The target is a DUF1318 domain-containing protein from Gammaproteobacteria.

Target sequence: MKHNTGIKFFTRAFAITFLLLASLATAQTLDQAKADGLIGEKRDGYIGLVQPDASQALTELVNEVNRQRRERYQQIARDNDISVNAVAQLAYARAVEATRSGHFVQDADGRWVRKP

Starting minibinder sequence: MTEEERSLRLLREVQRFVDAEFGGPPGSPSARAVVESLERMFAARELTPDEREVLEVFRRAVRAEQ

In silico complex, binder last:
Amino acid sequence: MKHNTGIKFFTRAFAITFLLLASLATAQTLDQAKADGLIGEKRDGYIGLVQPDASQALTELVNEVNRQRRERYQQIARDNDISVNAVAQLAYARAVEATRSGHFVQDADGRWVRKP
Amino acid sequence: MTEEERSLRLLREVQRFVDAEFGGPPGSPSARAVVESLERMFAARELTPDEREVLEVFRRAVRAEQ
């Protein structure tokens, strides 16, 4: 097995293709989680778990999406000489507008409400 | 570049990022529409310093759109 170069090459090619398909499935999973009311736009500009007892897989997905958001917010904040929290608040404002009717957003009091 | 123009560019950069994540349709809302939504959500509450800064960015962006 460890001396079979052909198997290693197919494994790498399969892994690359699988990662591309997994990225599409992750986007669909995020949309489904929003539609199921499991996640929503938190008032601090990150994705929040509507219920604290979410599955480990969903929690890990949310954490990864939020890590990517934070990195982007940090870049924007640096480039524009404003705080990261202000960028996150700008993003929250747009995300609330982009959220579909019936999906969850967190209001200013920290309560999860469905968009009308 | 004026402060208003910088604020509008910042708002559009953030909107583009959010729209890409949502897979959303073209035609992000105007700065005015976003301000009206935020004022509704922040109604009758004392704002944090960050929330106040955000409203000022949007209000400057509204002036730049006019």

All structures and binding outcomes here are computed predictions, with no measurements behind them.

Trial 1. Suppose the binder carries the substitution proline 29 to lysine. Is it expected to become a poorer binder?

Prediction: No, about as good as before. In a binder loop, Pro29 rests against the target's Arg94 and Glu97, while lysine keeps only the Glu97 contact. The proline ring seems dispensable. The starting design remains the incumbent, the best so far.

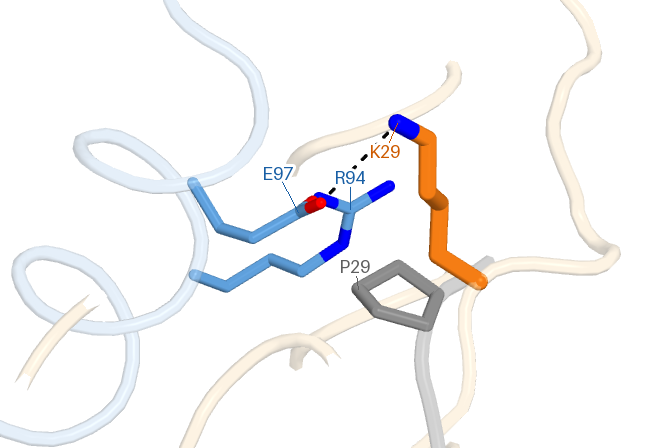
Proline 29 to lysine beside target Arg94 and Glu97, with the old side chain gray, the new one orange and target residues blue. In every panel, a dashed line is a polar contact in that particular model; a bond that most other predictions lack is treated as absent in the text.

Trial 2. Relative to the incumbent, is the valine 54 to alanine variant modelled as tighter or looser?

Prediction: Tighter. Valine in the binder's third helix touches target Ala86, Gln89 and Leu90, and alanine keeps the last two. Binder Glu51 now meets target Gln89, and binder Arg45 hydrogen-bonds to the target's Ala108 backbone, though it also nears the like-charged Arg43. The smaller side chain may let the helix settle closer. Ala54 is carried forward.

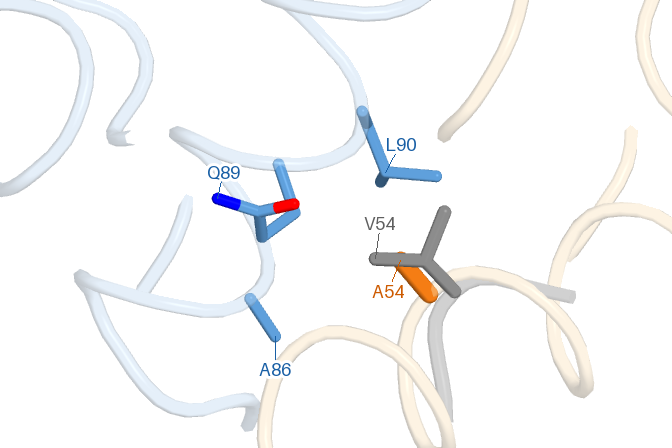
Valine 54 to alanine, with target Ala86, Gln89 and Leu90.

Trial 3. Assume phenylalanine 22 to isoleucine is introduced. Is binding predicted to drop?

Prediction: No, it stays level. This first-helix position loses contact with target Glu41 but still covers Ala95 and Ala98, suggesting that those small nonpolar residues need no aromatic partner. The incumbent stands.

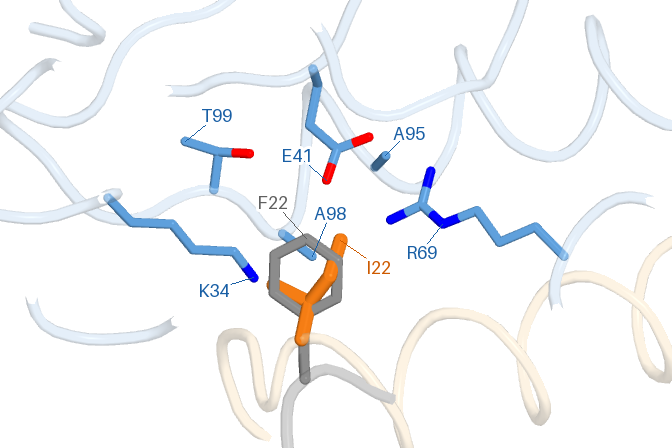
Phenylalanine 22 to isoleucine, with target Glu41, Ala95 and Ala98.

Trial 4. Is glutamate 53 to serine expected to hurt or help binding?

Prediction: Neither. From the third helix, glutamate lies against target Ile82 and Ala86 and hydrogen-bonds to Ser83, whereas serine only grazes Ala86. Those contacts apparently bring little net benefit. Glu53 stays.

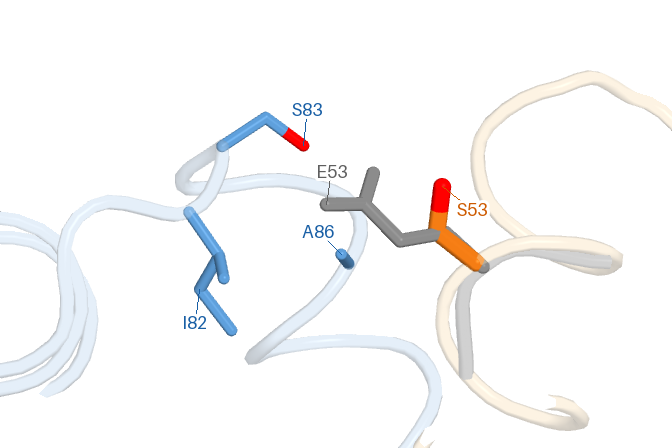
Glutamate 53 to serine, with target Ile82, Ser83 and Ala86.

Trial 5. Should valine 34 to methionine count as a predicted gain of binding?

Prediction: Yes, it gains binding. Valine in the second helix hardly reaches target Ala93, while methionine lies against Arg94. Binder Leu38 and Phe42 also pick up target Tyr92, and binder Met41 meets target Asp107, although the binder's Arg45 loses its hydrogen bond. The longer side chain plausibly fills a gap. Met34 joins the incumbent.

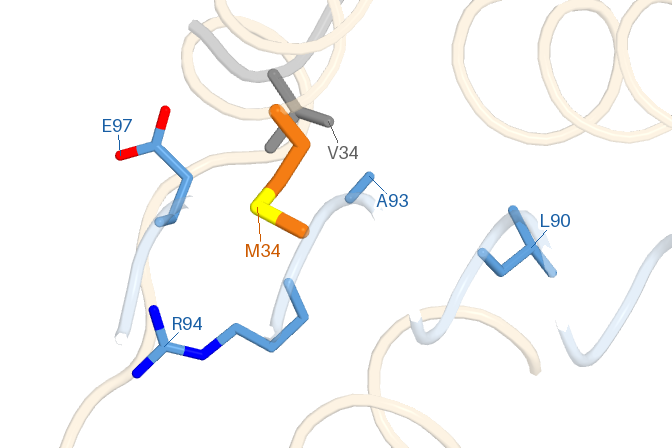
Valine 34 to methionine, with target Ala93 and Arg94.

Trial 6. How does proline 29 to serine affect the modelled bound state?

Prediction: Its stability is essentially unaltered. The loop trades packing against target Arg94 and Glu97 for a hydrogen bond to Arg94, and binder Arg45 regains its bond to the target backbone. The exchange appears even, and Pro29 stays.

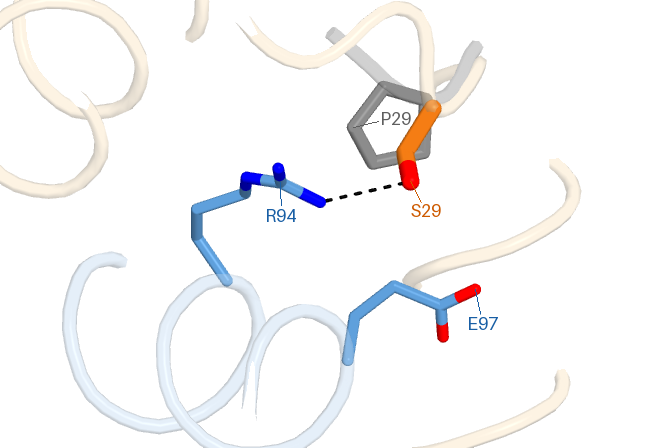
Proline 29 to serine, with target Arg94 and Glu97.

Trial 7. Suppose aspartate 50 to lysine is present. Is a poorer binder expected?

Prediction: Yes, a far poorer one. Aspartate in the third helix hydrogen-bonds to target Ser83 and Asn85. Lysine still touches Asn85 but makes neither bond, and binder Ala54 loses target Leu90. A short hydrogen-bond acceptor probably anchors this helix in a way that a long, positive side chain cannot. Asp50 is retained.

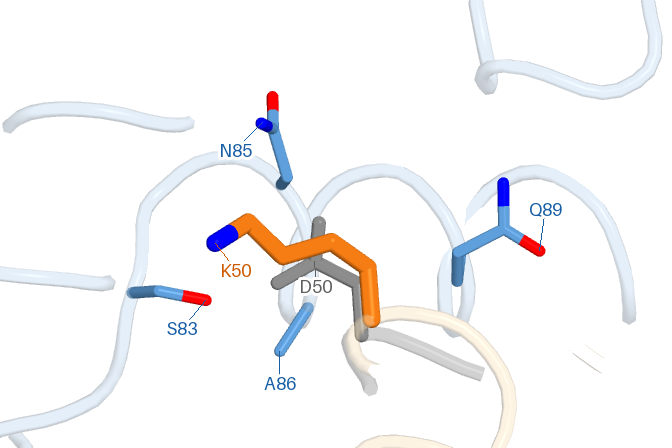
Aspartate 50 to lysine, with target Ser83 and Asn85.

Trial 8. Is the phenylalanine 58 to arginine variant computed to be tighter or looser than the incumbent?

Prediction: Much looser. Phenylalanine in the third helix covers target Leu90 and Ala93. Arginine still touches Leu90 and hydrogen-bonds to its backbone, but leaves Ala93. Binder Ser37 also loses its hydrogen bond to target Glu97. Burying a charge on this nonpolar patch likely costs more than the new bond returns. The incumbent stands.

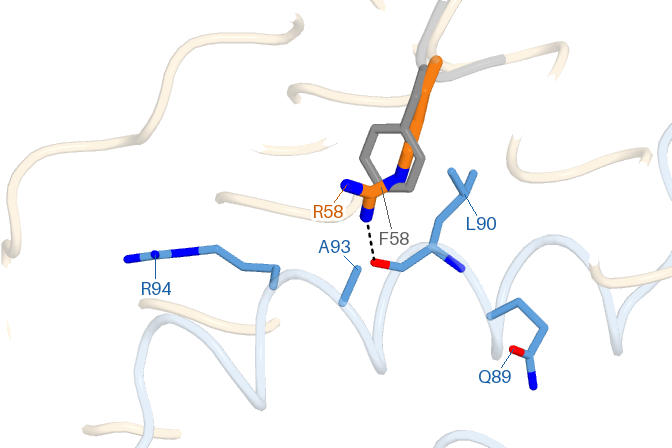
Phenylalanine 58 to arginine, with target Leu90 and Ala93.

Trial 9. Assume methionine 41 to serine is introduced. Is binding predicted to drop?

Prediction: Yes, it drops. Methionine reaches from the second helix to target Tyr92, Val96 and Asp107. Serine merely brushes Tyr92 and Ala108, and the neighbouring binder Phe42 loses its packing against both. The cost may come from loosening the two binder positions together. Met41 stays.

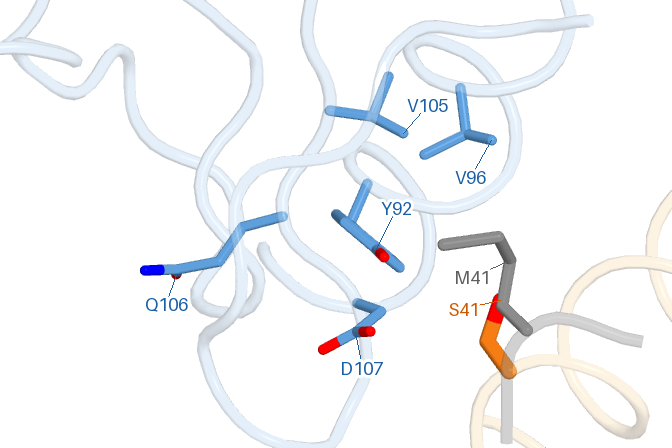
Methionine 41 to serine, with target Tyr92, Val96 and Asp107.

Trial 10. Does phenylalanine 17 to tyrosine hurt or help predicted binding?

Prediction: Neither. Either ring, projecting from the first helix, sits against target Arg69, Arg72 and Tyr73. The ring seems to do the work, with the hydroxyl adding no new contact. The incumbent keeps Phe17.

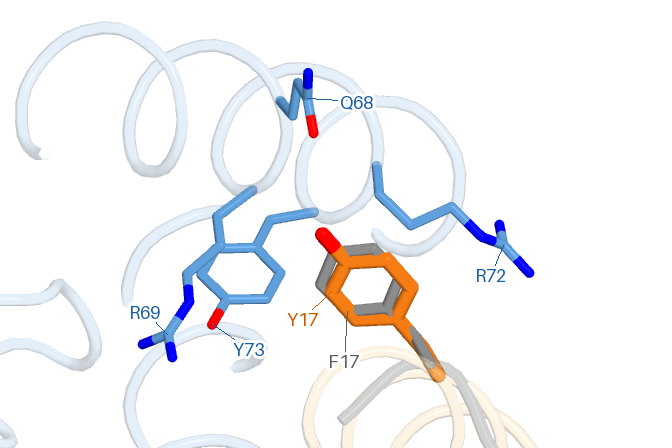
Phenylalanine 17 to tyrosine, with target Arg69, Arg72 and Tyr73.

Trial 11. Should arginine 45 to threonine be expected to gain binding?

Prediction: No, the effect is neutral. Both residues touch target Ala108 from a binder loop. Threonine removes a positive charge near target Arg43, but any repulsion there is apparently mild. Arg45 remains.

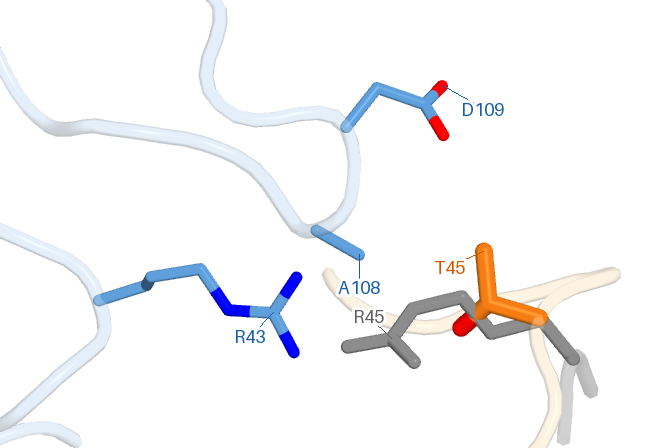
Arginine 45 to threonine, with target Arg43 and Ala108.

Trial 12. What does phenylalanine 58 to methionine do to the computed bound state?

Prediction: It is stabilised. Methionine meets the same target residues, Leu90 and Ala93, so the contacts alone do not explain the gain. A flexible side chain that, unlike arginine, remains nonpolar may fit the patch more comfortably. Met58 is carried forward.

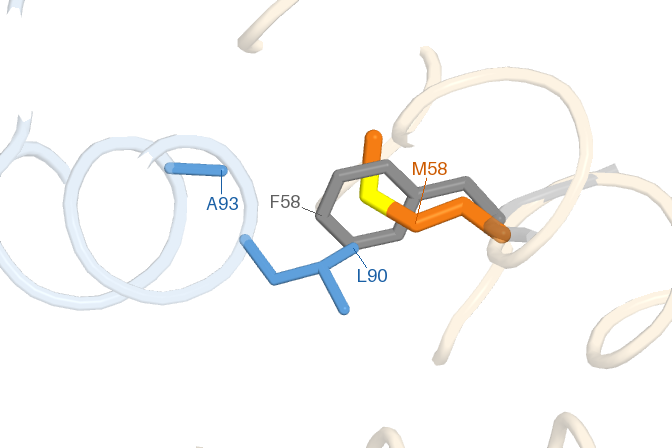
Phenylalanine 58 to methionine, with target Leu90 and Ala93.

Trial 13. Suppose leucine 38 to tyrosine is present. Is the binder predicted to become poorer?

Prediction: No, better. Leucine in the second helix contacts target Tyr92 and Ala93. Tyrosine gives up Tyr92, keeps Ala93 and hydrogen-bonds to Gln89. Binder Arg45 also gains a salt bridge with target Asp109, and binder Met41 shifts from target Asp107 to Val96. The new polar contacts may account for the gain. Tyr38 enters the incumbent.

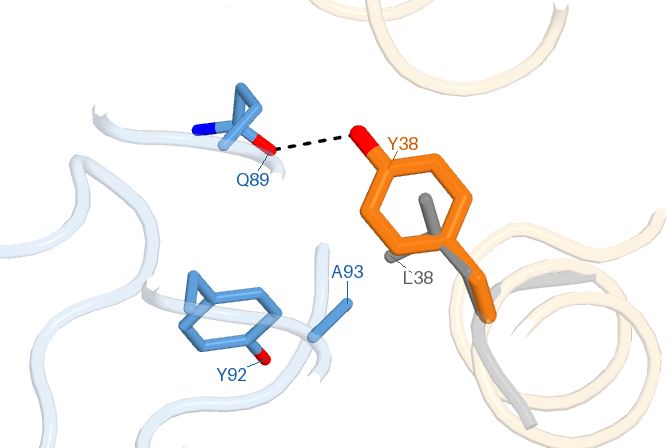
Leucine 38 to tyrosine, with target Gln89, Tyr92 and Ala93.

Trial 14. Against the incumbent, is the leucine 10 to lysine variant modelled as tighter or looser?

Prediction: Looser. Leucine in the first helix nestles against target Asn80, Ile82 and Leu90. Lysine keeps the first two and hydrogen-bonds to the Asn80 backbone, but loses Leu90. The salt bridge from binder Arg45 also disappears. Added hydrogen bonding seems a poor replacement for nonpolar packing here. Leu10 stays.

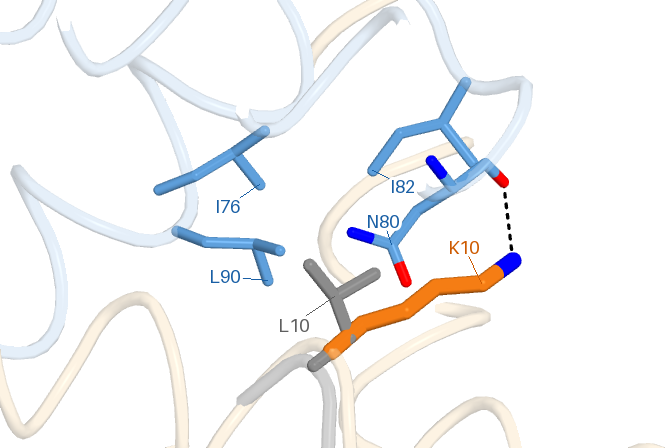
Leucine 10 to lysine, with target Asn80, Ile82 and Leu90.

Trial 15. Assume proline 29 to serine is introduced into the present incumbent. Is binding predicted to drop?

Prediction: No, it stays level. Proline and serine now both lie against target Arg94, which again suggests a tolerant loop position. The incumbent is unchanged.

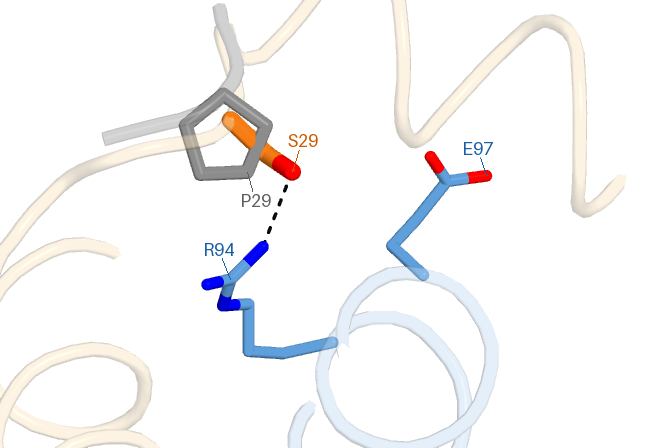
Proline 29 to serine, with target Arg94 and Glu97.

Trial 16. Is phenylalanine 17 to tyrosine expected to hurt or help the present incumbent?

Prediction: Neither. As before, both rings contact target Arg69, Arg72 and Tyr73, and the hydroxyl brings no evident advantage. Phe17 is retained.

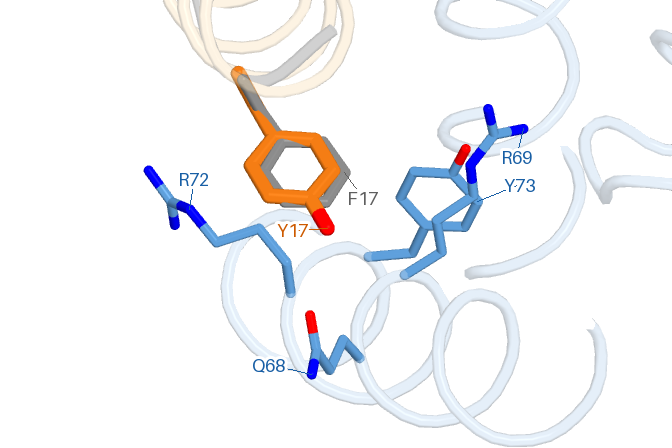
Phenylalanine 17 to tyrosine, with target Arg69, Arg72 and Tyr73.

Trial 17. Should glycine 27 to aspartate count as a predicted gain of binding?

Prediction: No, binding is about the same. Either loop residue only skims target Arg94. Despite its opposite charge, aspartate forms no salt bridge, perhaps because it sits too far out. Gly27 stays.

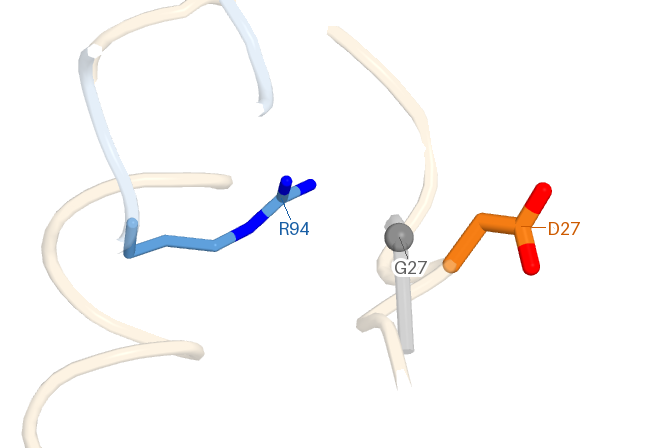
Glycine 27 to aspartate, with target Arg94.

Trial 18. How does methionine 41 to asparagine affect the modelled bound state?

Prediction: Its stability is about the same. Methionine packs against target Tyr92 and Val96, while asparagine makes only glancing contact with Val96 and Ala108, and binder Arg45 loses its salt bridge. Binder Phe42 keeps its contacts this time, which may explain why asparagine fares better than serine, though the incumbents also differ. Met41 remains.

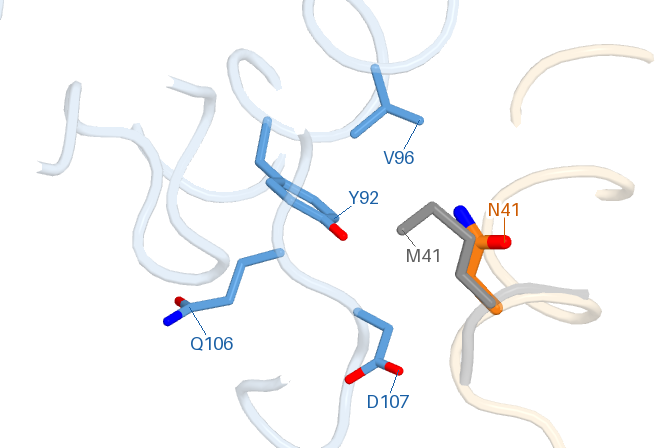
Methionine 41 to asparagine, with target Tyr92 and Val96.

The best design overall is the incumbent from trial 13, which combines valine 34 to methionine, leucine 38 to tyrosine, valine 54 to alanine and phenylalanine 58 to methionine. It is predicted to bind far better than the start, with a confidently modelled interface.

Final sequence: MTEEERSLRLLREVQRFVDAEFGGPPGSPSARAMVESYERMFAARELTPDEREALEVMRRAVRAEQ

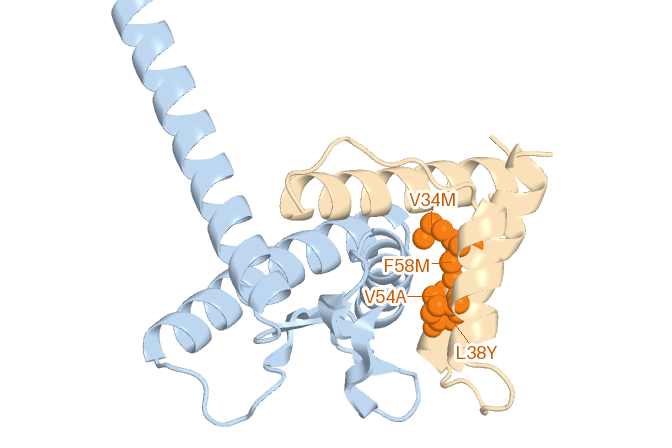
The final complex, with the target pale blue, the binder pale orange and the side chains that differ from the start as orange spheres.

The predictions favor a binder that covers the target's Leu90 and Ala93 with well-fitted nonpolar side chains: leucine at binder position 10, a small alanine at 54, and methionine at 58 and at 34, which also reaches target Arg94. Beside this patch they favor hydrogen bonds, from binder Asp50 to target Ser83 and Asn85 and from binder Tyr38 to target Gln89.

Either phenylalanine or tyrosine serves at binder position 17, and positions 22, 27, 29, 45 and 53 tolerate the substitutions tried. Binder Glu13, Asp19 and Glu21 form modelled salt bridges with target Arg72, Arg94 and Arg69 respectively, though no trial tests their worth.

The predictions weigh most heavily against lysine at binder position 50 and arginine at 58. They also disfavor lysine at 10 and serine at 41, both of which thin the packing against nonpolar parts of the target.